Point mutations in a minibinder against magnesium-dependent phosphatase-1

A histidine at the end of a run of three tyrosines marks the binding site examined here on magnesium-dependent phosphatase-1 from spider mites (Tetranychidae). The binder is a 74-residue miniprotein that lays two helices against this site. All structures and binding effects described here come from computation, and none is an experimental measurement.

Target sequence: MKLTSLLRAAGKPRLAMIDLDFTLWPWGVDKFKMVPPYFKKDDGVYDSKGVKMEPFPEAEKALRLIKEHGIDLAAVSRSYYYHGGPVLLFYYGWSELFAHQEVFPARKTHHVTKLHEATGIPYSEMLLFDDEKRNIDDLSPLGVHCVEVNPNQGLTLNLVKKALESFGQLSGDQQQRAKIAG

Starting binder sequence: MKLSKEEAIEFAKEMVEEFKKIAPFYSSEELKYLKAIYQSMLKTYSDLVDEDDKEAQEALEKAAKTIEKIKKKQ

Each round tests one binder mutation against the parent sequence, meaning the best design up to that point.

Round 1. Tyr33Trp alters a residue in the binder's second helix that rests against target Pro86, Phe90 and Ser95 and hydrogen-bonds to Gln101 and the Pro86 backbone. The mutation is predicted to be strongly harmful and is dropped. No reliable binding pose emerges. Tryptophan lacks the tyrosine hydroxyl and has a different shape, so it probably cannot supply the same combination of packing and hydrogen bonds.

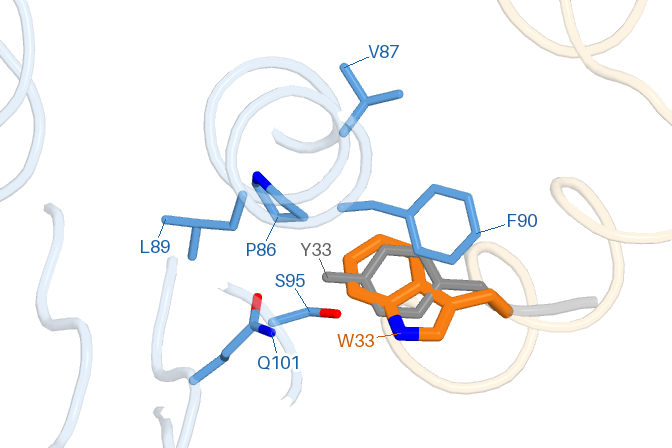
Tyr33Trp overlaid on the parent pose near target Pro86, Phe90 and Gln101, with the old side chain gray, the new one orange and target residues blue. The close-ups each come from a single predicted structure, whose polar contacts are dashed; the text goes by what most predictions agree on, which may be fewer bonds.

Round 2. Binder Tyr38, also in the second helix, lies against target His83. Replacing it through Tyr38His is predicted to be very harmful, and the tyrosine stays. The variant cannot be placed on the target with confidence. A smaller side chain may leave the space beside His83 poorly filled.

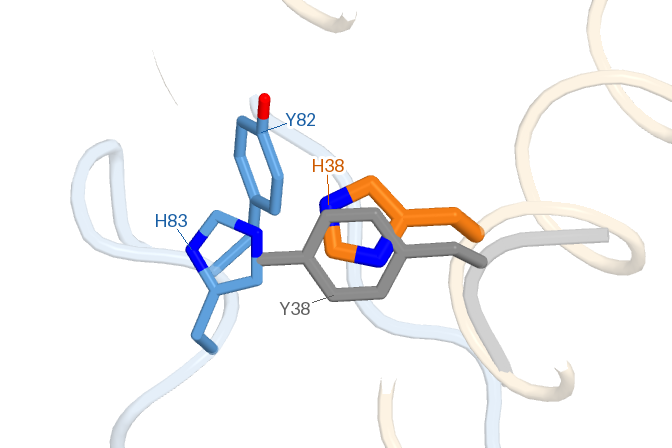
Tyr38His in the binder, with target Tyr82 and His83.

Round 3. Ile22Arg changes a first-helix residue that also touches target His83. It is predicted to be harmful and is not kept. The modelled pose is uncertain, but a long, charged side chain is plausibly a poor substitute for a compact hydrophobic one against the histidine ring.

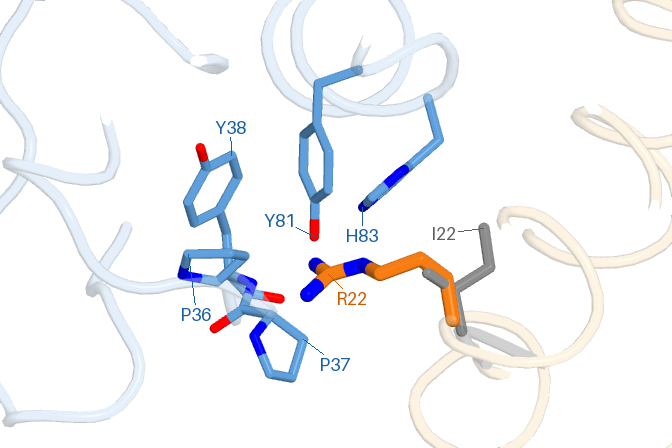
Ile22Arg overlaid on the parent pose near target Pro37, Tyr81 and His83.

Round 4. Glu14Asp shortens an acidic side chain in the first helix that both contacts and hydrogen-bonds to target Tyr82. The change is predicted to be helpful and enters the parent sequence. Asp14 still touches Tyr82 but loses the hydrogen bond, which suggests that this bond is dispensable. The contacts do not explain the gain itself.

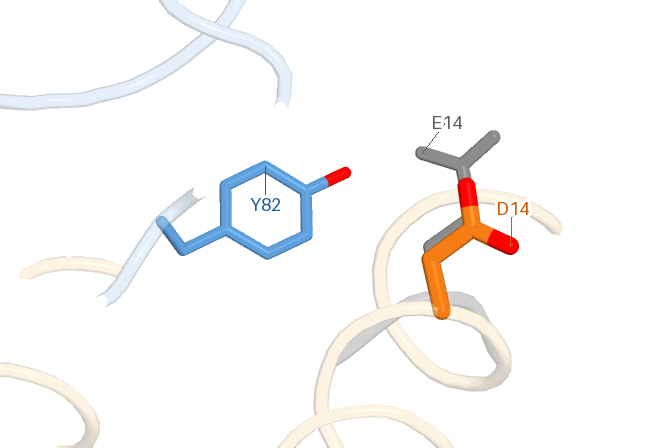
Glu14Asp beside target Tyr82.

Round 5. Phe25Ile replaces an aromatic ring in the first helix that sits against Pro37, in a target loop. This mutation is predicted to be very helpful and is carried forward. Ile25 keeps the Pro37 contact, and binder Leu34 now reaches target His83. The smaller, branched side chain may let the helices settle more closely around the histidine while still offering the proline a nonpolar partner.

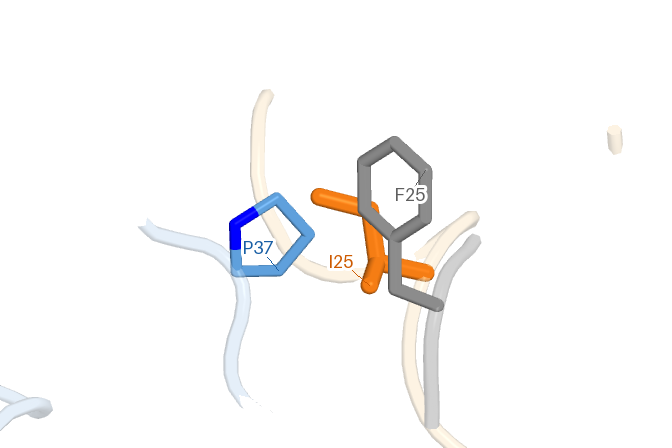
Phe25Ile beside target Pro37.

Round 6. Tyr45Phe removes the hydroxyl from a second-helix residue in contact with target Phe104. It is predicted to be helpful, so the parent sequence now holds Asp14, Ile25 and Phe45. The Phe104 contact persists while others rearrange. The backbone of binder Met1 gains a hydrogen bond to target Thr113, binder Phe11 trades target Tyr82 for Ala106, and binder Thr44 reaches target Glu102. Binder Leu48 loses contact with Phe104. A purely nonpolar ring probably suits this patch, where the hydroxyl had no hydrogen-bond partner on the target.

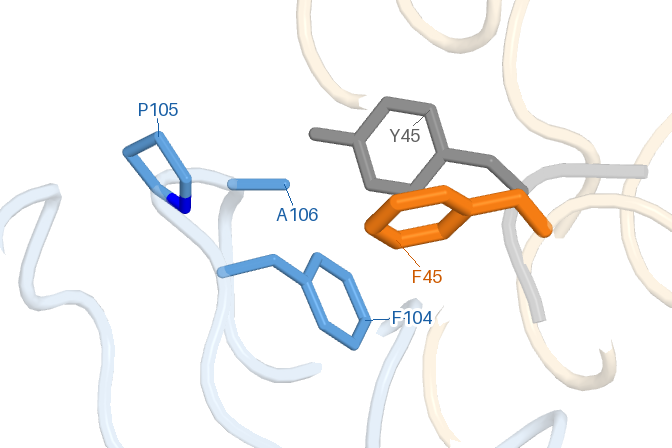
Tyr45Phe with target Phe104, Pro105 and Ala106.

Round 7. Tyr33Ile returns to the binder tyrosine that touches target Pro86, Phe90 and Ser95 and bonds to Gln101 and the Pro86 backbone. The substitution is predicted to be severely harmful and is discarded. Again there is no dependable pose. Since neither a larger aromatic nor a smaller aliphatic residue serves, the position appears to need a hydroxyl held at the end of a ring.

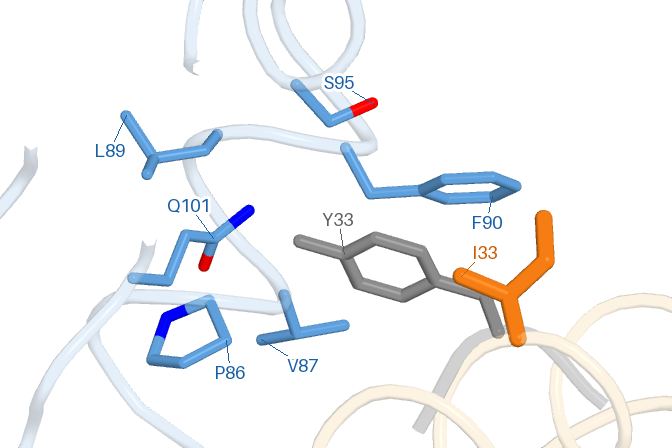
Tyr33Ile overlaid on the parent pose near target Pro86, Phe90 and Gln101.

Round 8. Binder Tyr26, in the loop between the helices, contacts target His83 and Val87 and, in the current parent, hydrogen-bonds to His83. Tyr26Phe is predicted to be strongly harmful, leaving the parent unchanged. The complex no longer takes a well-defined pose. Only the hydroxyl is removed, which points to the His83 hydrogen bond as the likely loss.

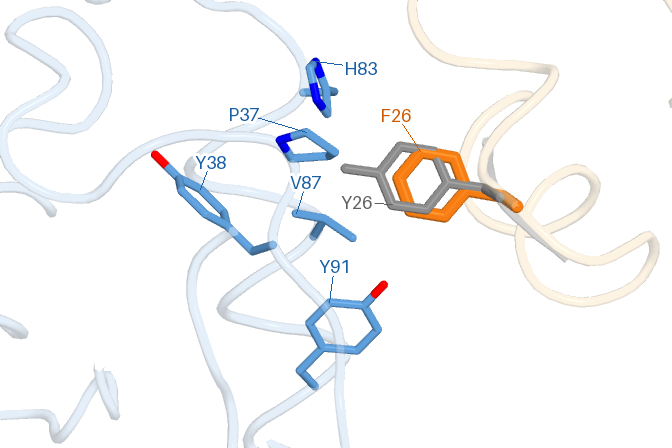
Tyr26Phe overlaid on the parent pose near target His83, Val87 and Tyr91.

Round 9. Phe11Lys affects a first-helix ring that covers target Phe104, Pro105 and Ala106. The result is predicted to be very harmful, and Phe11 is retained. No trustworthy pose is found. These three target side chains are nonpolar, so a lysine would probably lose the ring's broad contact and bring a charge with nothing to balance it.

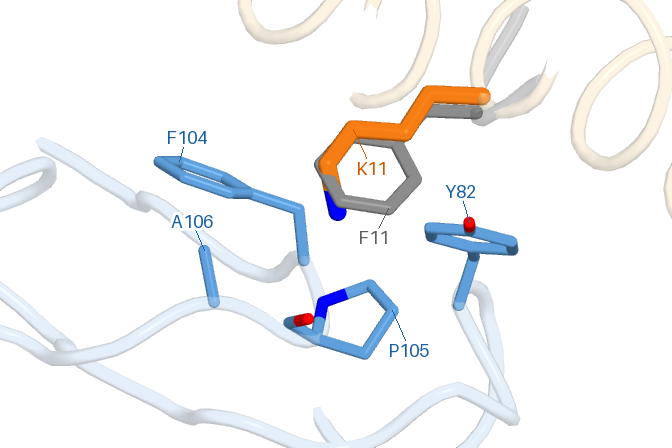
Phe11Lys overlaid on the parent pose near target Phe104, Pro105 and Ala106.

Round 10. Tyr38Leu replaces the binder tyrosine that by now touches target Tyr82 as well as His83. It is predicted to be highly harmful and is set aside. The variant's placement is unresolved. Leucine, like histidine in round 2, is shorter than tyrosine, so the reach of the full phenol ring seems to matter.

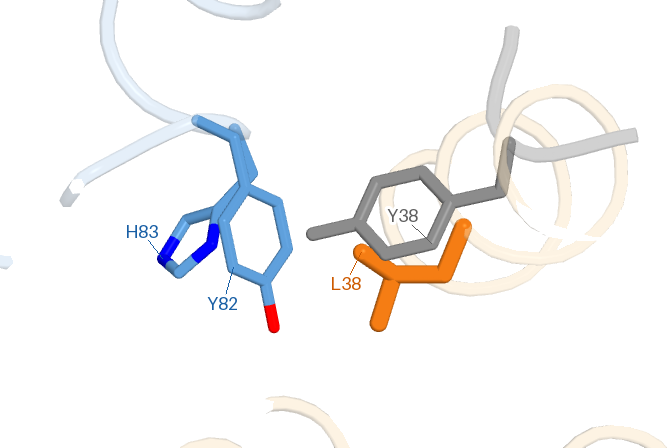
Tyr38Leu in the binder, with target Tyr82 and His83.

Round 11. Leu34Tyr enlarges the second-helix residue that came into contact with target His83 in round 5. This mutation is predicted to be strongly harmful and is not adopted. It yields no credible pose. Several binder side chains already surround His83, and there may be no room for another ring.

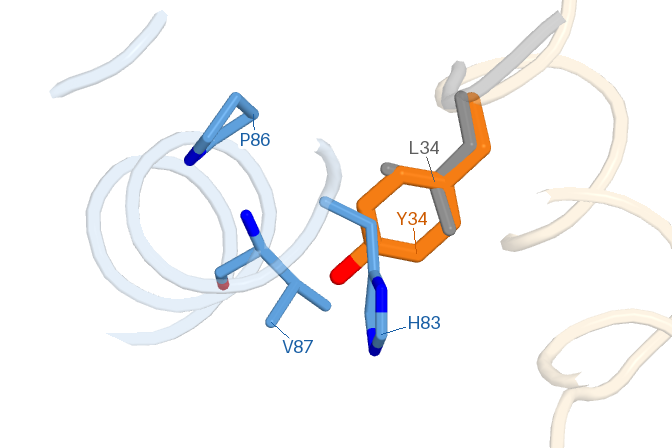
Leu34Tyr overlaid on the parent pose near target His83, Pro86 and Val87.

Round 12. Binder Glu18, in the first helix, lies against target Tyr82 and His83 and hydrogen-bonds to the backbone of both, with a further bond to the His83 side chain. Glu18Ile is predicted to be severely harmful, so the glutamate remains. The binder loses its defined position on the target. Isoleucine's side chain cannot form hydrogen bonds and probably leaves these polar target groups without a partner.

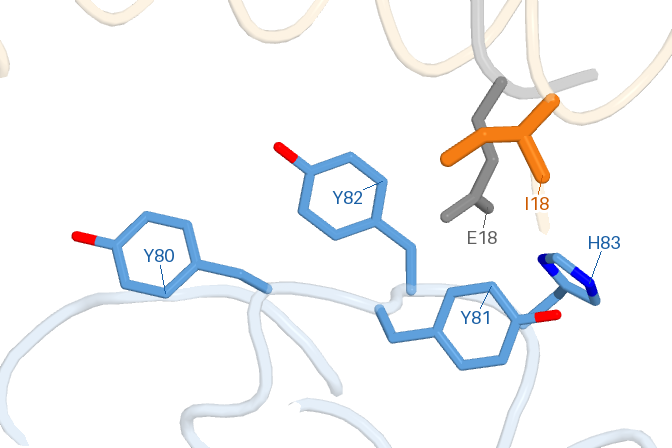
Glu18Ile with target Tyr80, Tyr81, Tyr82 and His83.

Round 13. Glu18Asp shortens the same glutamate, with its bonds to target Tyr82 and His83, by one carbon. It too is predicted to be very harmful and is dropped. Asp18 touches only Tyr82 and makes none of the hydrogen bonds. Binder Phe11 and Met41 pick up contacts with Tyr82, but the three contacts gained in round 6 disappear. Charge alone seems insufficient, as the carboxylate must also reach its partners.

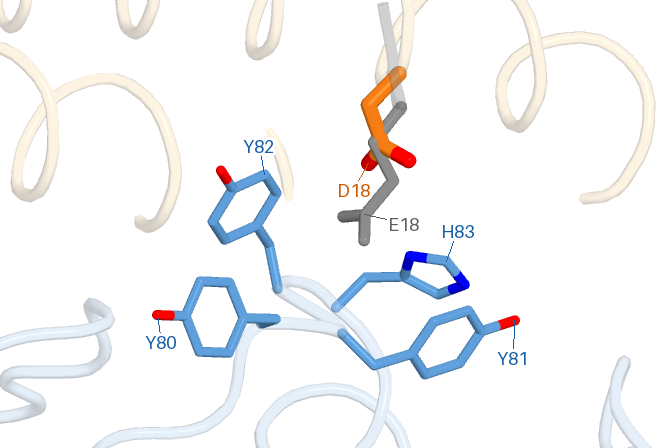
Glu18Asp with target Tyr80, Tyr81, Tyr82 and His83.

Round 14. Thr44Trp changes a small second-helix residue that touches target Glu102, Phe104 and Lys114 and hydrogen-bonds to the two charged residues. The exchange is predicted to be highly harmful, and Thr44 is kept. The pose becomes unreliable. A bulky indole would probably crowd this spot while removing the hydroxyl that links Glu102 and Lys114.

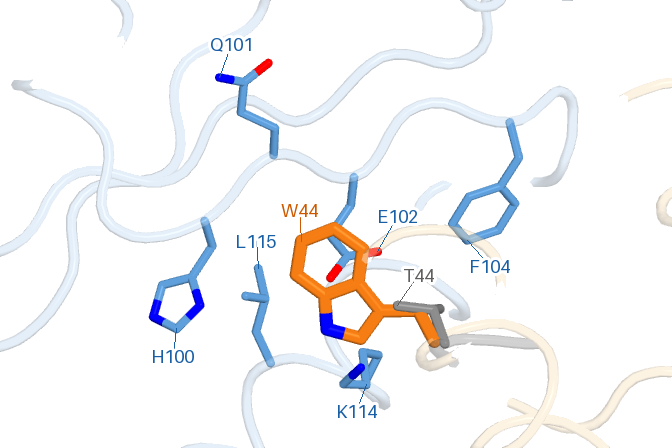
Thr44Trp overlaid on the parent pose near target Glu102, Phe104 and Lys114.

Round 15. Tyr26His revisits the binder loop residue that bonds to target His83 and rests on Val87. It is predicted to be strongly harmful and is not carried forward. No clear binding mode remains. Histidine can form hydrogen bonds but has a shorter reach, so this result and round 8 both suggest a need for a polar group exactly where tyrosine puts it.

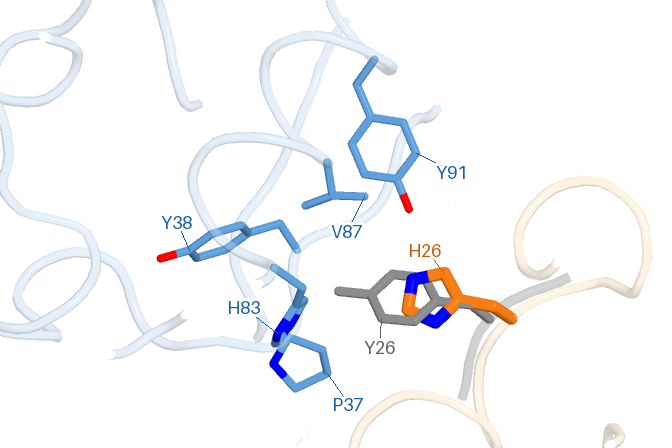
Tyr26His overlaid on the parent pose near target His83, Val87 and Tyr91.

Round 16. Glu18Tyr places a phenol at the binder position that hydrogen-bonds to target Tyr82 and His83. The mutation is predicted to be very harmful, and the parent sequence stands. The variant has no settled pose. Together with isoleucine and aspartate, it suggests that these bonds depend on a carboxylate at glutamate's length.

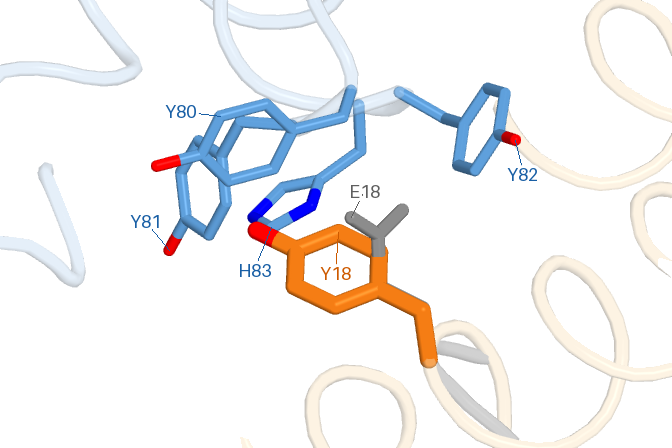
Glu18Tyr with target Tyr80, Tyr81, Tyr82 and His83.

The best design is the one from round 6, Glu14Asp/Phe25Ile/Tyr45Phe. It is predicted to be a large improvement on the starting binder, and its interface is modelled with confidence.

Final binder sequence: MKLSKEEAIEFAKDMVEEFKKIAPIYSSEELKYLKAIYQSMLKTFSDLVDEDDKEAQEALEKAAKTIEKIKKKQ

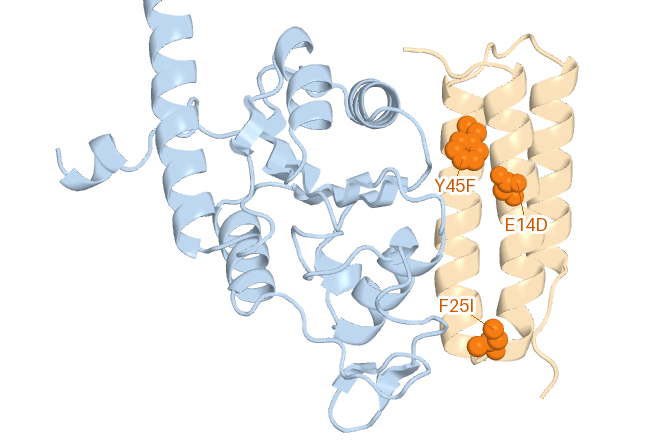
The final complex, with the target pale blue, the binder pale orange and the side chains that differ from the start shown as orange spheres.

The predictions favor a binder that closely surrounds target His83. Binder Glu18 supplies a carboxylate long enough to reach the histidine and the adjoining backbone, and Tyr26 supplies a hydroxyl. Ile22 and Leu34 provide compact hydrophobic contacts, with the larger Tyr38 spanning target Tyr82 and His83. Nearby, binder position 33 favors a tyrosine that can pack against target Pro86 and Phe90 while bonding to Gln101 and the Pro86 backbone.

Around target Phe104, the predictions favor nonpolar rings at binder positions 11 and 45, with a small hydroxyl-bearing residue at 44 between target Glu102 and Lys114. Modest trimming is favored where the main contact survives, as with Asp14 against target Tyr82 and Ile25 against Pro37. The changes to avoid are positive charges at binder positions 11 and 22, added bulk at 34 and 44, and replacements for Glu18 or the tyrosines at 26, 33 and 38, where even chemically similar residues are predicted to be harmful.